Scientist: The target is a bacterial YlxR domain-containing protein: MAEVTNKSRPRHVPQRTCVACRRTTVKRDLVRIVRTPEGTVEIDASGKKSGRGAYLCRAQQCWQSALKKERLDYALKTKLTPAEKEALLQYAHSLPAQSEEG

The starting antibody Fv, numbered sequentially along each chain (H: heavy, L: light), is: VH: EVQLVESGGGLVKPGGSLRLSCAASGFTISSLLMNWVRQAPGKGLEWVGRIISKAFGGPTDYAAPVKGRFTISRDDSKNTLYLQMNSLKSEDTAVYYCTTNYYDVGSLTYSQYWGQGTLVTVSS VL: QSVLTQPPSVSGAPGQRVTISCTGSSSIIDDSSLIYWYQQLPGTAPKLIIYGTSKRPSGVPDRFSASKSGPSASLAITGLQAEDEADYYCQSYYLGDTVIGVFGTGTKVTVL

Here is the predicted structure of the unmutated complex.
């Protein structure tokens, strides 16, 4: 690849909004959670899984808010099962308490 | 073979300092959350602190009794976790374990490995 | 000064069921807490037997089970075997901005 900048015009950078804190940022800074066509809710590490998606910051406090206030249930138009909620909490466990704003 | 090996324990006087190492083999720690846990002789387990992957900025968290005195760091190029212990007190006497946590979002599995521990004795 | 309280000991005959409680305040165990359980055989490092409140890692027999209710968590061992004689610890992990990693006081399980 040439050293040519891959920076597209600002409107070409995909952005998404965290369902908890409502911050809008580049998609790669967020975690996508998907309700698959089969109806299961899972973390979509690649960003490529089919289904209805919702986004959360890479910070525990956003996941706490989203799970406690059912914001993820609302965004995905489903009711999270106990098993799905546990899996989401286990993932959130590995995240920092708040976003790195360095 | 997955292995965590702690080293650097020994006898130290109150107020002294000691640096523990935890060397990992058979796997790479760079993407993993790492913990220190201690156990005083004849007592229960006590969480000391953790360090998250540098992919998330490498933040640390500490238990109240050690906050401000202990510092956790990692050198991913050496596959090694460290615990710097300063201003040591007799109540810091314990076997110190390193442990790793991993959650695979694809398989939804949680893994955890422990070292065998290294003894730190803080005594006059 | 967070404390997770466990009974100091429980005992049972082979084949029996034993339970171990782990009780804290609502600031230690709530809906956003994950509970972990560890088995420590004499002279060895702890081994994870329950993660995420109720899940078993691979290789842990299904006679180990766990649950959480209010400010309490519970580990159950059914079909008690001699090899289950060990110390057991719970641990609560908070999600959010609080300090995490509180261990319980420990319970010695004796097989009669």
């Amino acid at each position: 690849m040439a050293e040519v900048t891959n920076k597209s015009r600002p409107r070409h950078v995909p952005q998404r909004t965290c369902v908890a804190c409502r911050r809008t940022t580049v998609k790669r800074d967020l975690v996508r959670i998907v309700r698959t066509p089969e109806g299961t809710v899972e973390i979509d590490a690649s960003g490529k899984k089919s289904g209805r998606g919702a986004y959360l910051c890479r910070a525990q406090q956003c996941w706490q808010s989203a799970l406690k206030k059912e914001r993820l249930d609302y965004a995905l138009k489903t009711k999270l099962t106990p098993a799905e909620k546990e899996a989401l909490l286990q993932y959130a466990h590995s995240l920092p308490a708040q976003s790195e704003e360095g | 073979e997955v292995q965590l090996v702690e080293s650097g324990g020994g006898l130290v006087k109150p107020g002294g300092s000691l640096r523990l190492s935890c060397a990992a083999s058979g796997f790479t720690i760079s993407s993993l959350l790492m913990n220190w846990v201690r156990q005083a002789p004849g007592k229960g387990l006590e969480w000391v602190g953790r360090i998250i992957s540098k992919a998330f900025g490498g933040p640390t968290d500490y238990a109240a009794p050690v906050k401000g005195r202990f510092t956790i760091s990692r050198d991913d190029s050496k596959n090694t976790l460290y615990l710097q212990m300063n201003s040591l007190k007799s109540e810091d006497t314990a076997v110190y374990y390193c442990t790793t946590n991993y959650y695979d979002v694809g398989s939804l599995t949680y893994s955890q490995y422990w070292g065998q521990g290294t003894l730190v004795t803080v005594s006059s | 000064q967070s404390v997770l309280t466990q009974p100091p000991s429980v005992s049972g005959a082979p084949g029996q069921r034993v339970t171990i409680s782990c009780t804290g305040s609502s600031s230690i165990i709530d809906d956003s807490s994950l509970i972990y359980w560890y088995q420590q055989l004499p002279g060895t490092a702890p081994k994870l037997i329950i993660y995420g409140t109720s899940k078993r890692p691979s290789g842990v027999p299904d006679r180990f089970s766990a649950s959480k209710s209010g400010p309490s968590a519970s580990l159950a061992i059914t079909g008690l075997q001699a090899e289950d004689e060990a110390d057991y610890y719970c641990q609560s992990y908070y999600l959010g901005d609080t300090v995490i990693g509180v261990f319980g006081t420990g319970t010695k399980v004796t097989v009669l």

Colleague: All structures and binding changes here are computed, not measured.

Scientist: Is L:I100V a gain-of-affinity mutation? L:Ile100, in CDR-L3, has no stable contact with the target.

Colleague: No, predicted affinity is essentially unchanged. Valine makes no lasting contact either, so the missing methyl group probably matters little.

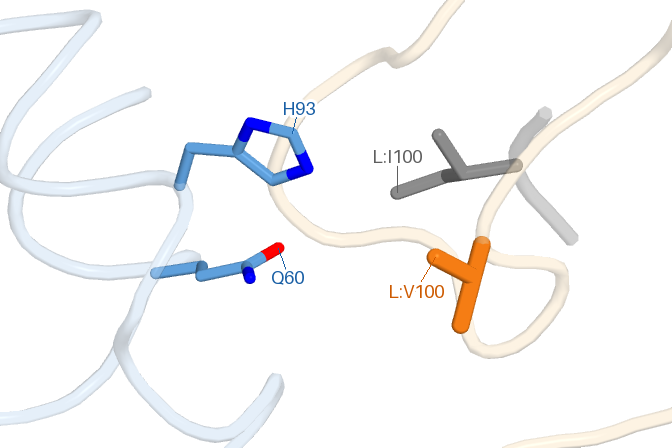
L:I100V with target Gln60 and His93, showing the old side chain in gray, the new in orange and target residues in blue. These views use one predicted model apiece and draw its polar contacts as dashes; the text counts only contacts that most of the models share.

Scientist: L:Ser32, in CDR-L1, grazes target Gln64 and Lys68. Does the L:S32D variant still hold on as well?

Colleague: No, it is predicted to hold on less well. A carboxylate near lysine sounds attractive, but the variant cannot be placed reliably, so the cause is unclear.

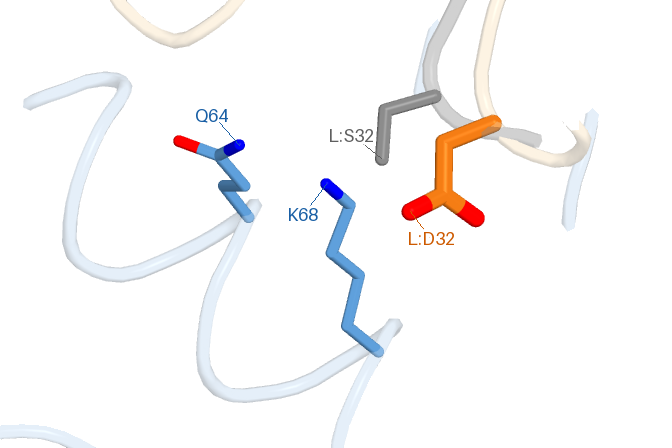
L:S32D overlaid on the earlier pose, with target Gln64 and Lys68.

Scientist: H:Tyr103, in CDR-H3, rests against target Ala87 and Gln90. Would H:Y103F hurt binding?

Colleague: No, it is predicted to help, and this becomes the current lead. Phenylalanine keeps both contacts, while L:Lys55 gains a salt bridge to target Glu86. The ring seems sufficient for this helical patch without its hydroxyl.

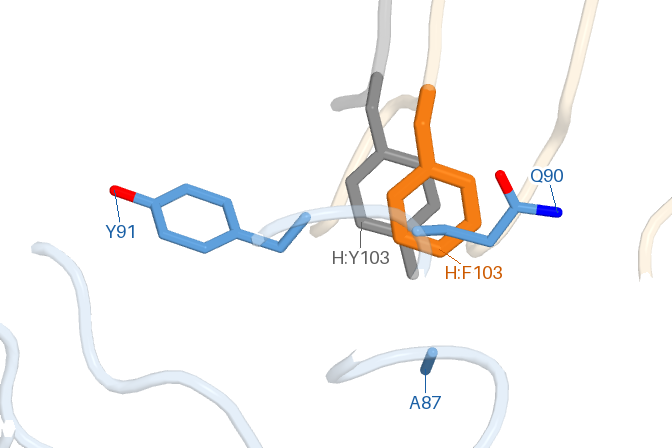
H:Y103F with target Ala87, Gln90 and Tyr91.

Scientist: L:Leu95, in CDR-L3, lies against target Gln60 and Gln64. Does L:L95V bind more tightly or more loosely than the current lead?

Colleague: Far more loosely, by prediction. No dependable pose emerges, but the shorter, beta-branched valine may fail to reach that helix.

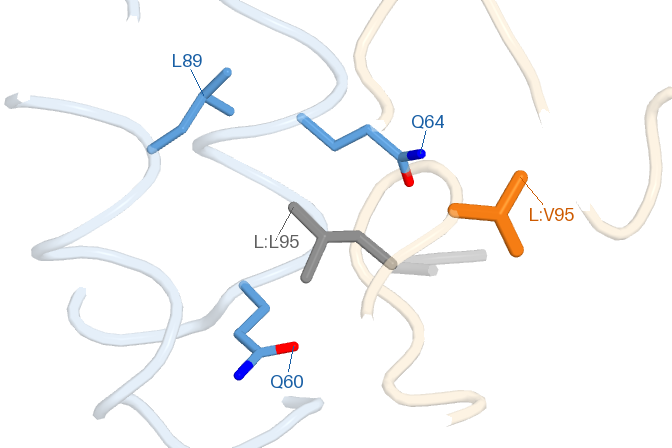
L:L95V overlaid on the earlier pose, with target Gln60, Gln64 and Leu89.

Scientist: H:F103Q replaces the ring touching target Ala87 and Gln90. Is it affinity-enhancing, affinity-reducing or neutral?

Colleague: Strongly affinity-reducing in the predictions. Its placement is uncertain, but flexible, polar glutamine is probably a poor substitute for a broad hydrophobic face.

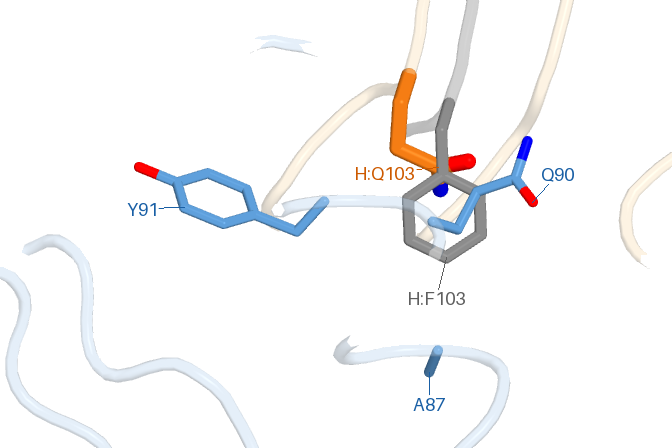
H:F103Q with target Ala87, Gln90 and Tyr91.

Scientist: H:Phe56, in CDR-H2, contacts target loop residues Arg58, Leu95 and Pro96. Does H:F56D weaken binding?

Colleague: No, it greatly strengthens predicted binding and becomes the current lead. Aspartate forms a salt bridge with Arg58 and still touches Pro96. The charge pairing apparently outweighs the lost ring and the loss of H:Arg50's hydrogen bond to the target Leu95 backbone.

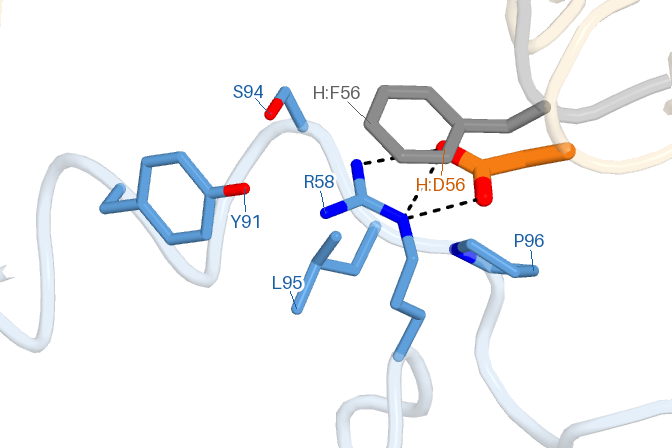
H:F56D with target Arg58, Leu95 and Pro96.

Scientist: L:Leu34, in CDR-L1, sits against target Leu89 and Gln90. Does L:L34R gain affinity?

Colleague: No, computed affinity falls sharply. There is no trustworthy pose to inspect, but a long, charged side chain likely suits the greasy surface of Leu89 poorly.

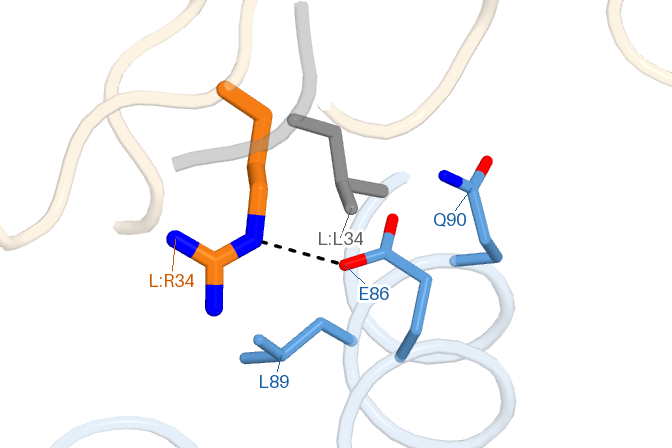
L:L34R with target Glu86, Leu89 and Gln90.

Scientist: H:Tyr110, in CDR-H3, leans on target Gln90. Does the H:Y110Q variant hold on as well as before?

Colleague: Yes, about as well in the predictions, so the current lead stays. Glutamine hydrogen-bonds to Gln90, which L:Tyr51 now touches too. However, L:Tyr36 loses its hydrogen bond to Gln90, and L:Lys55 its salt bridge to target Glu86. Gains and losses may cancel.

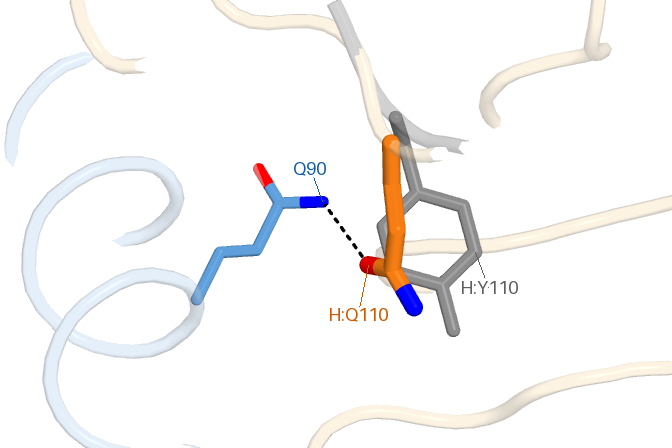
H:Y110Q with target Gln90.

Scientist: L:Tyr36, in CDR-L1, hydrogen-bonds to target Gln90. Would L:Y36G hurt how the antibody sticks?

Colleague: No real effect is predicted, and tyrosine stays. Glycine makes no persistent contact, suggesting that this hydrogen bond adds little overall.

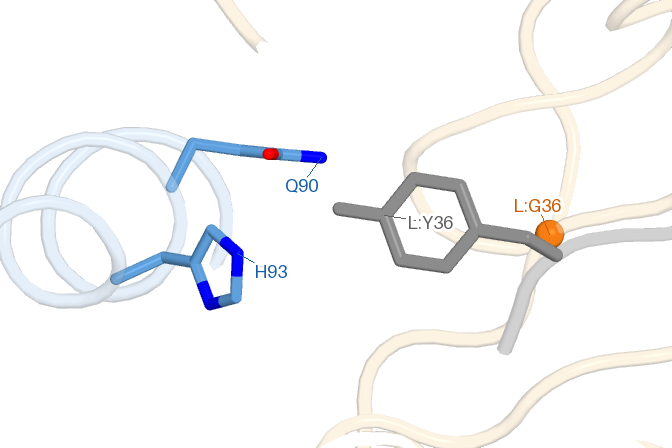
L:Y36G with target Gln90 and His93.

Scientist: L:Gly96, in CDR-L3, just brushes target Gln64. Is binding tighter or looser with L:G96S?

Colleague: Tighter, as modelled, making this the current lead. Serine only skims target Gln98. Elsewhere, H:Arg50 regains its bond to the target Leu95 backbone, H:Ile52 meets that same leucine, and L:Leu95 trades target Leu89 for Gln61. The benefit may be indirect, perhaps because serine restricts the loop's flexibility.

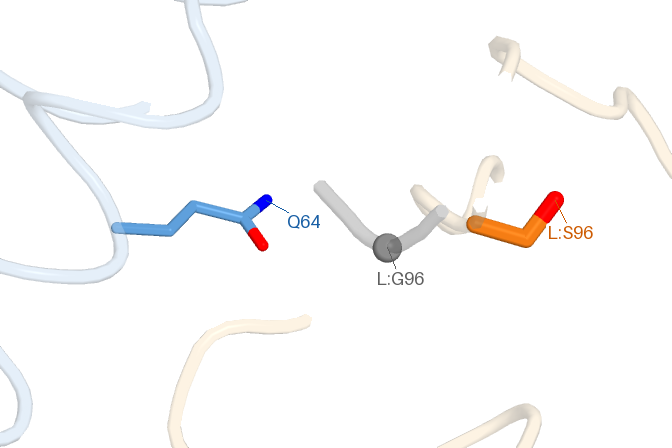
L:G96S with target Gln64.

Scientist: H:Arg50, in CDR-H2, hydrogen-bonds to the backbone of target His93 and Leu95. How would you classify H:R50K?

Colleague: Affinity-reducing, by prediction. Lysine keeps no stable contact, and H:Ile52 and H:Pro59 lose target Leu95 and Pro96, respectively. L:Leu95 trades target Gln61 for Leu89 and a backbone hydrogen bond to Gln64. Charge alone seems insufficient: arginine's branched tip can probably span two carbonyls better.

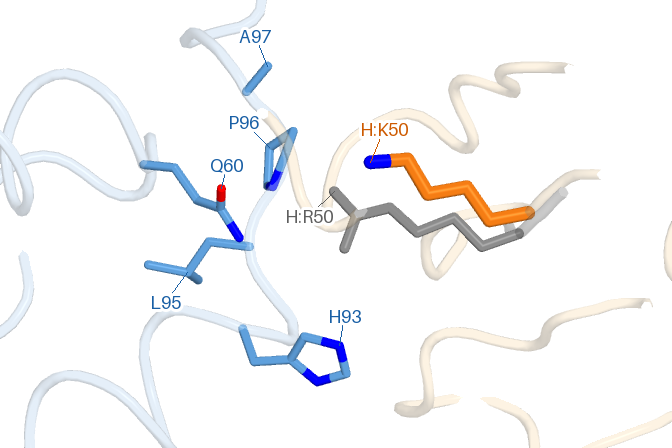
H:R50K with target His93, Leu95 and Pro96.

Scientist: L:Val99, in CDR-L3, touches target Ala97. Does L:V99I weaken binding?

Colleague: No, predicted binding looks unaffected, and valine stays. Isoleucine makes the same contact, its extra carbon apparently adding nothing.

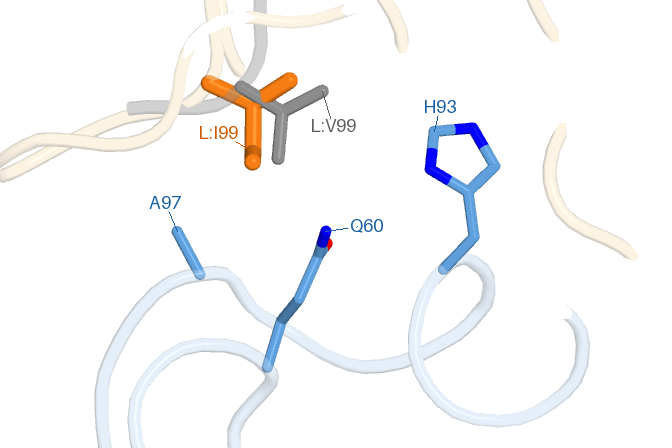
L:V99I with target Gln60, His93 and Ala97.

Scientist: L:Asp97, in the same loop, has a backbone hydrogen bond with target Gln98. Is L:D97E a gain-of-affinity mutation?

Colleague: No, computed affinity is about the same, so aspartate remains. Glutamate only grazes target Ala97 and Gln98, which suggests the bond is dispensable.

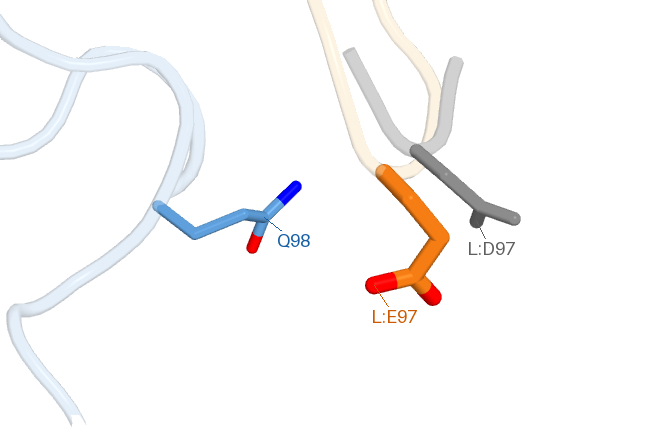
L:D97E with target Gln98.

Scientist: L:Y36R replaces the tyrosine bonded to target Gln90. Does this variant hold on as well as the current lead?

Colleague: No, it is expected to hold on less well. Arginine scarcely reaches target His93. H:Leu33 gains contact with target Ser94, but H:Arg50 loses its bond to target Leu95. Since glycine is tolerated here, the cost probably comes from introducing arginine rather than removing tyrosine.

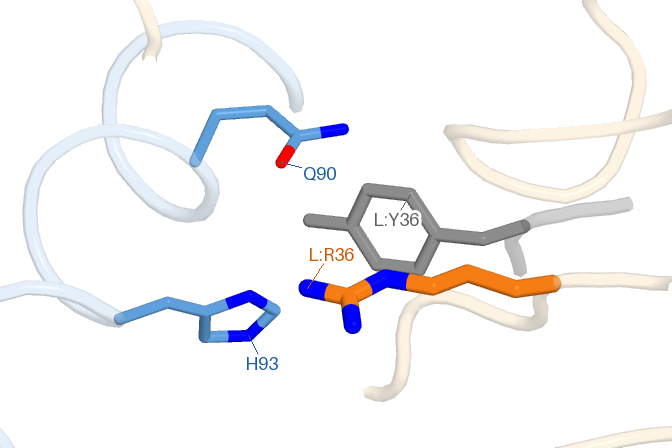
L:Y36R with target Gln90 and His93.

Scientist: H:Phe103 now lies against target Ala87, Gln90 and Tyr91. Would the reversion H:F103Y hurt?

Colleague: No, little effect is predicted, and phenylalanine stays. Tyrosine touches the same three residues. Phenylalanine's earlier advantage may depend on the surrounding design, though these contacts do not explain it.

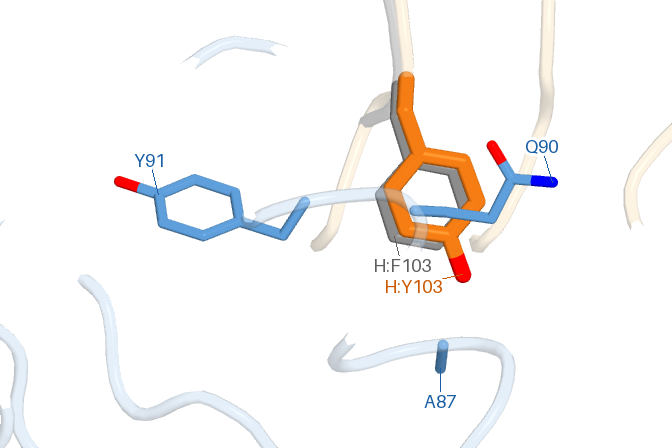
H:F103Y with target Ala87, Gln90 and Tyr91.

Scientist: H:Asp56 pairs with target Arg58 and touches Pro96. Does H:D56W weaken binding?

Colleague: Yes, it is predicted to. Tryptophan covers target Arg58, Leu95 and Pro96, like the original phenylalanine, but gives up the salt bridge. Both aromatics trail aspartate, suggesting that complementary charge matters more here than bulk.

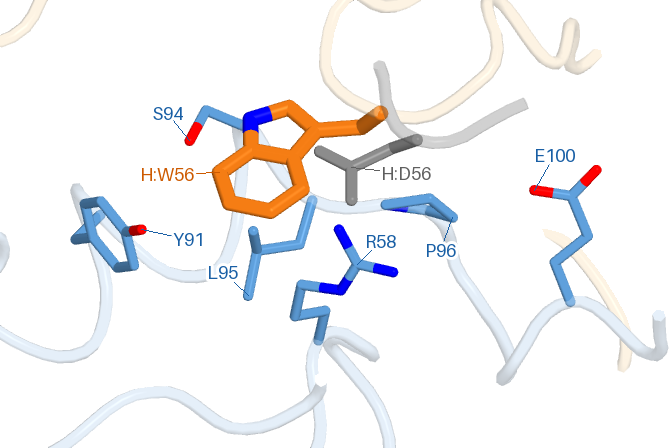
H:D56W with target Arg58, Leu95 and Pro96.

Scientist: Which design is best overall?

Colleague: The one carrying H:Y103F, H:F56D and L:G96S, with a confidently modelled interface and far better predicted binding than the start: VH: EVQLVESGGGLVKPGGSLRLSCAASGFTISSLLMNWVRQAPGKGLEWVGRIISKADGGPTDYAAPVKGRFTISRDDSKNTLYLQMNSLKSEDTAVYYCTTNYFDVGSLTYSQYWGQGTLVTVSS VL: QSVLTQPPSVSGAPGQRVTISCTGSSSIIDDSSLIYWYQQLPGTAPKLIIYGTSKRPSGVPDRFSASKSGPSASLAITGLQAEDEADYYCQSYYLSDTVIGVFGTGTKVTVL

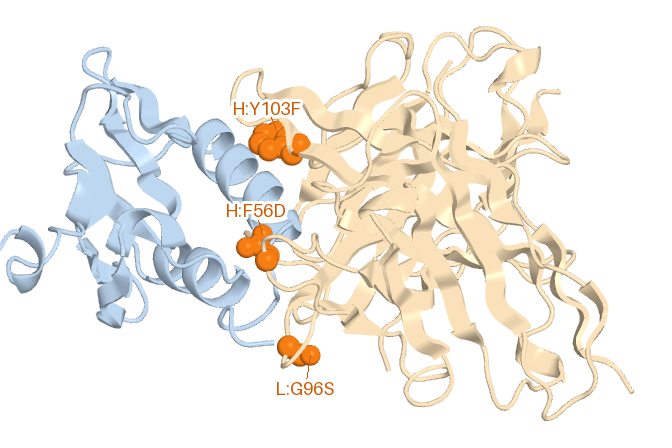
The final complex, with the target pale blue, the binder pale orange and the mutated side chains as orange spheres.

Scientist: What does this target want from a binder?

Colleague: Along the target's loops, the predictions favor specific polar partners: H:Asp56 for Arg58, and H:Arg50 for the backbone from His93, near the helix end, to Leu95. Against its helices, they favor hydrophobic side chains: an aromatic ring such as H:Phe103 on Ala87, Gln90 and Tyr91, L:Leu34 on Leu89 and Gln90, and L:Leu95 reaching Gln60, Gln61 and Gln64. They also prefer L:Ser96 to glycine, probably for indirect reasons.

They tolerate conservative mutations of L:Asp97, L:Val99 and L:Ile100, as well as H:Y110Q and L:Y36G. They disfavor arginine in place of L:Leu34 or L:Tyr36, aspartate for L:Ser32, valine for L:Leu95, glutamine for H:Phe103, lysine for H:Arg50, and trading H:Asp56's charge for an aromatic ring.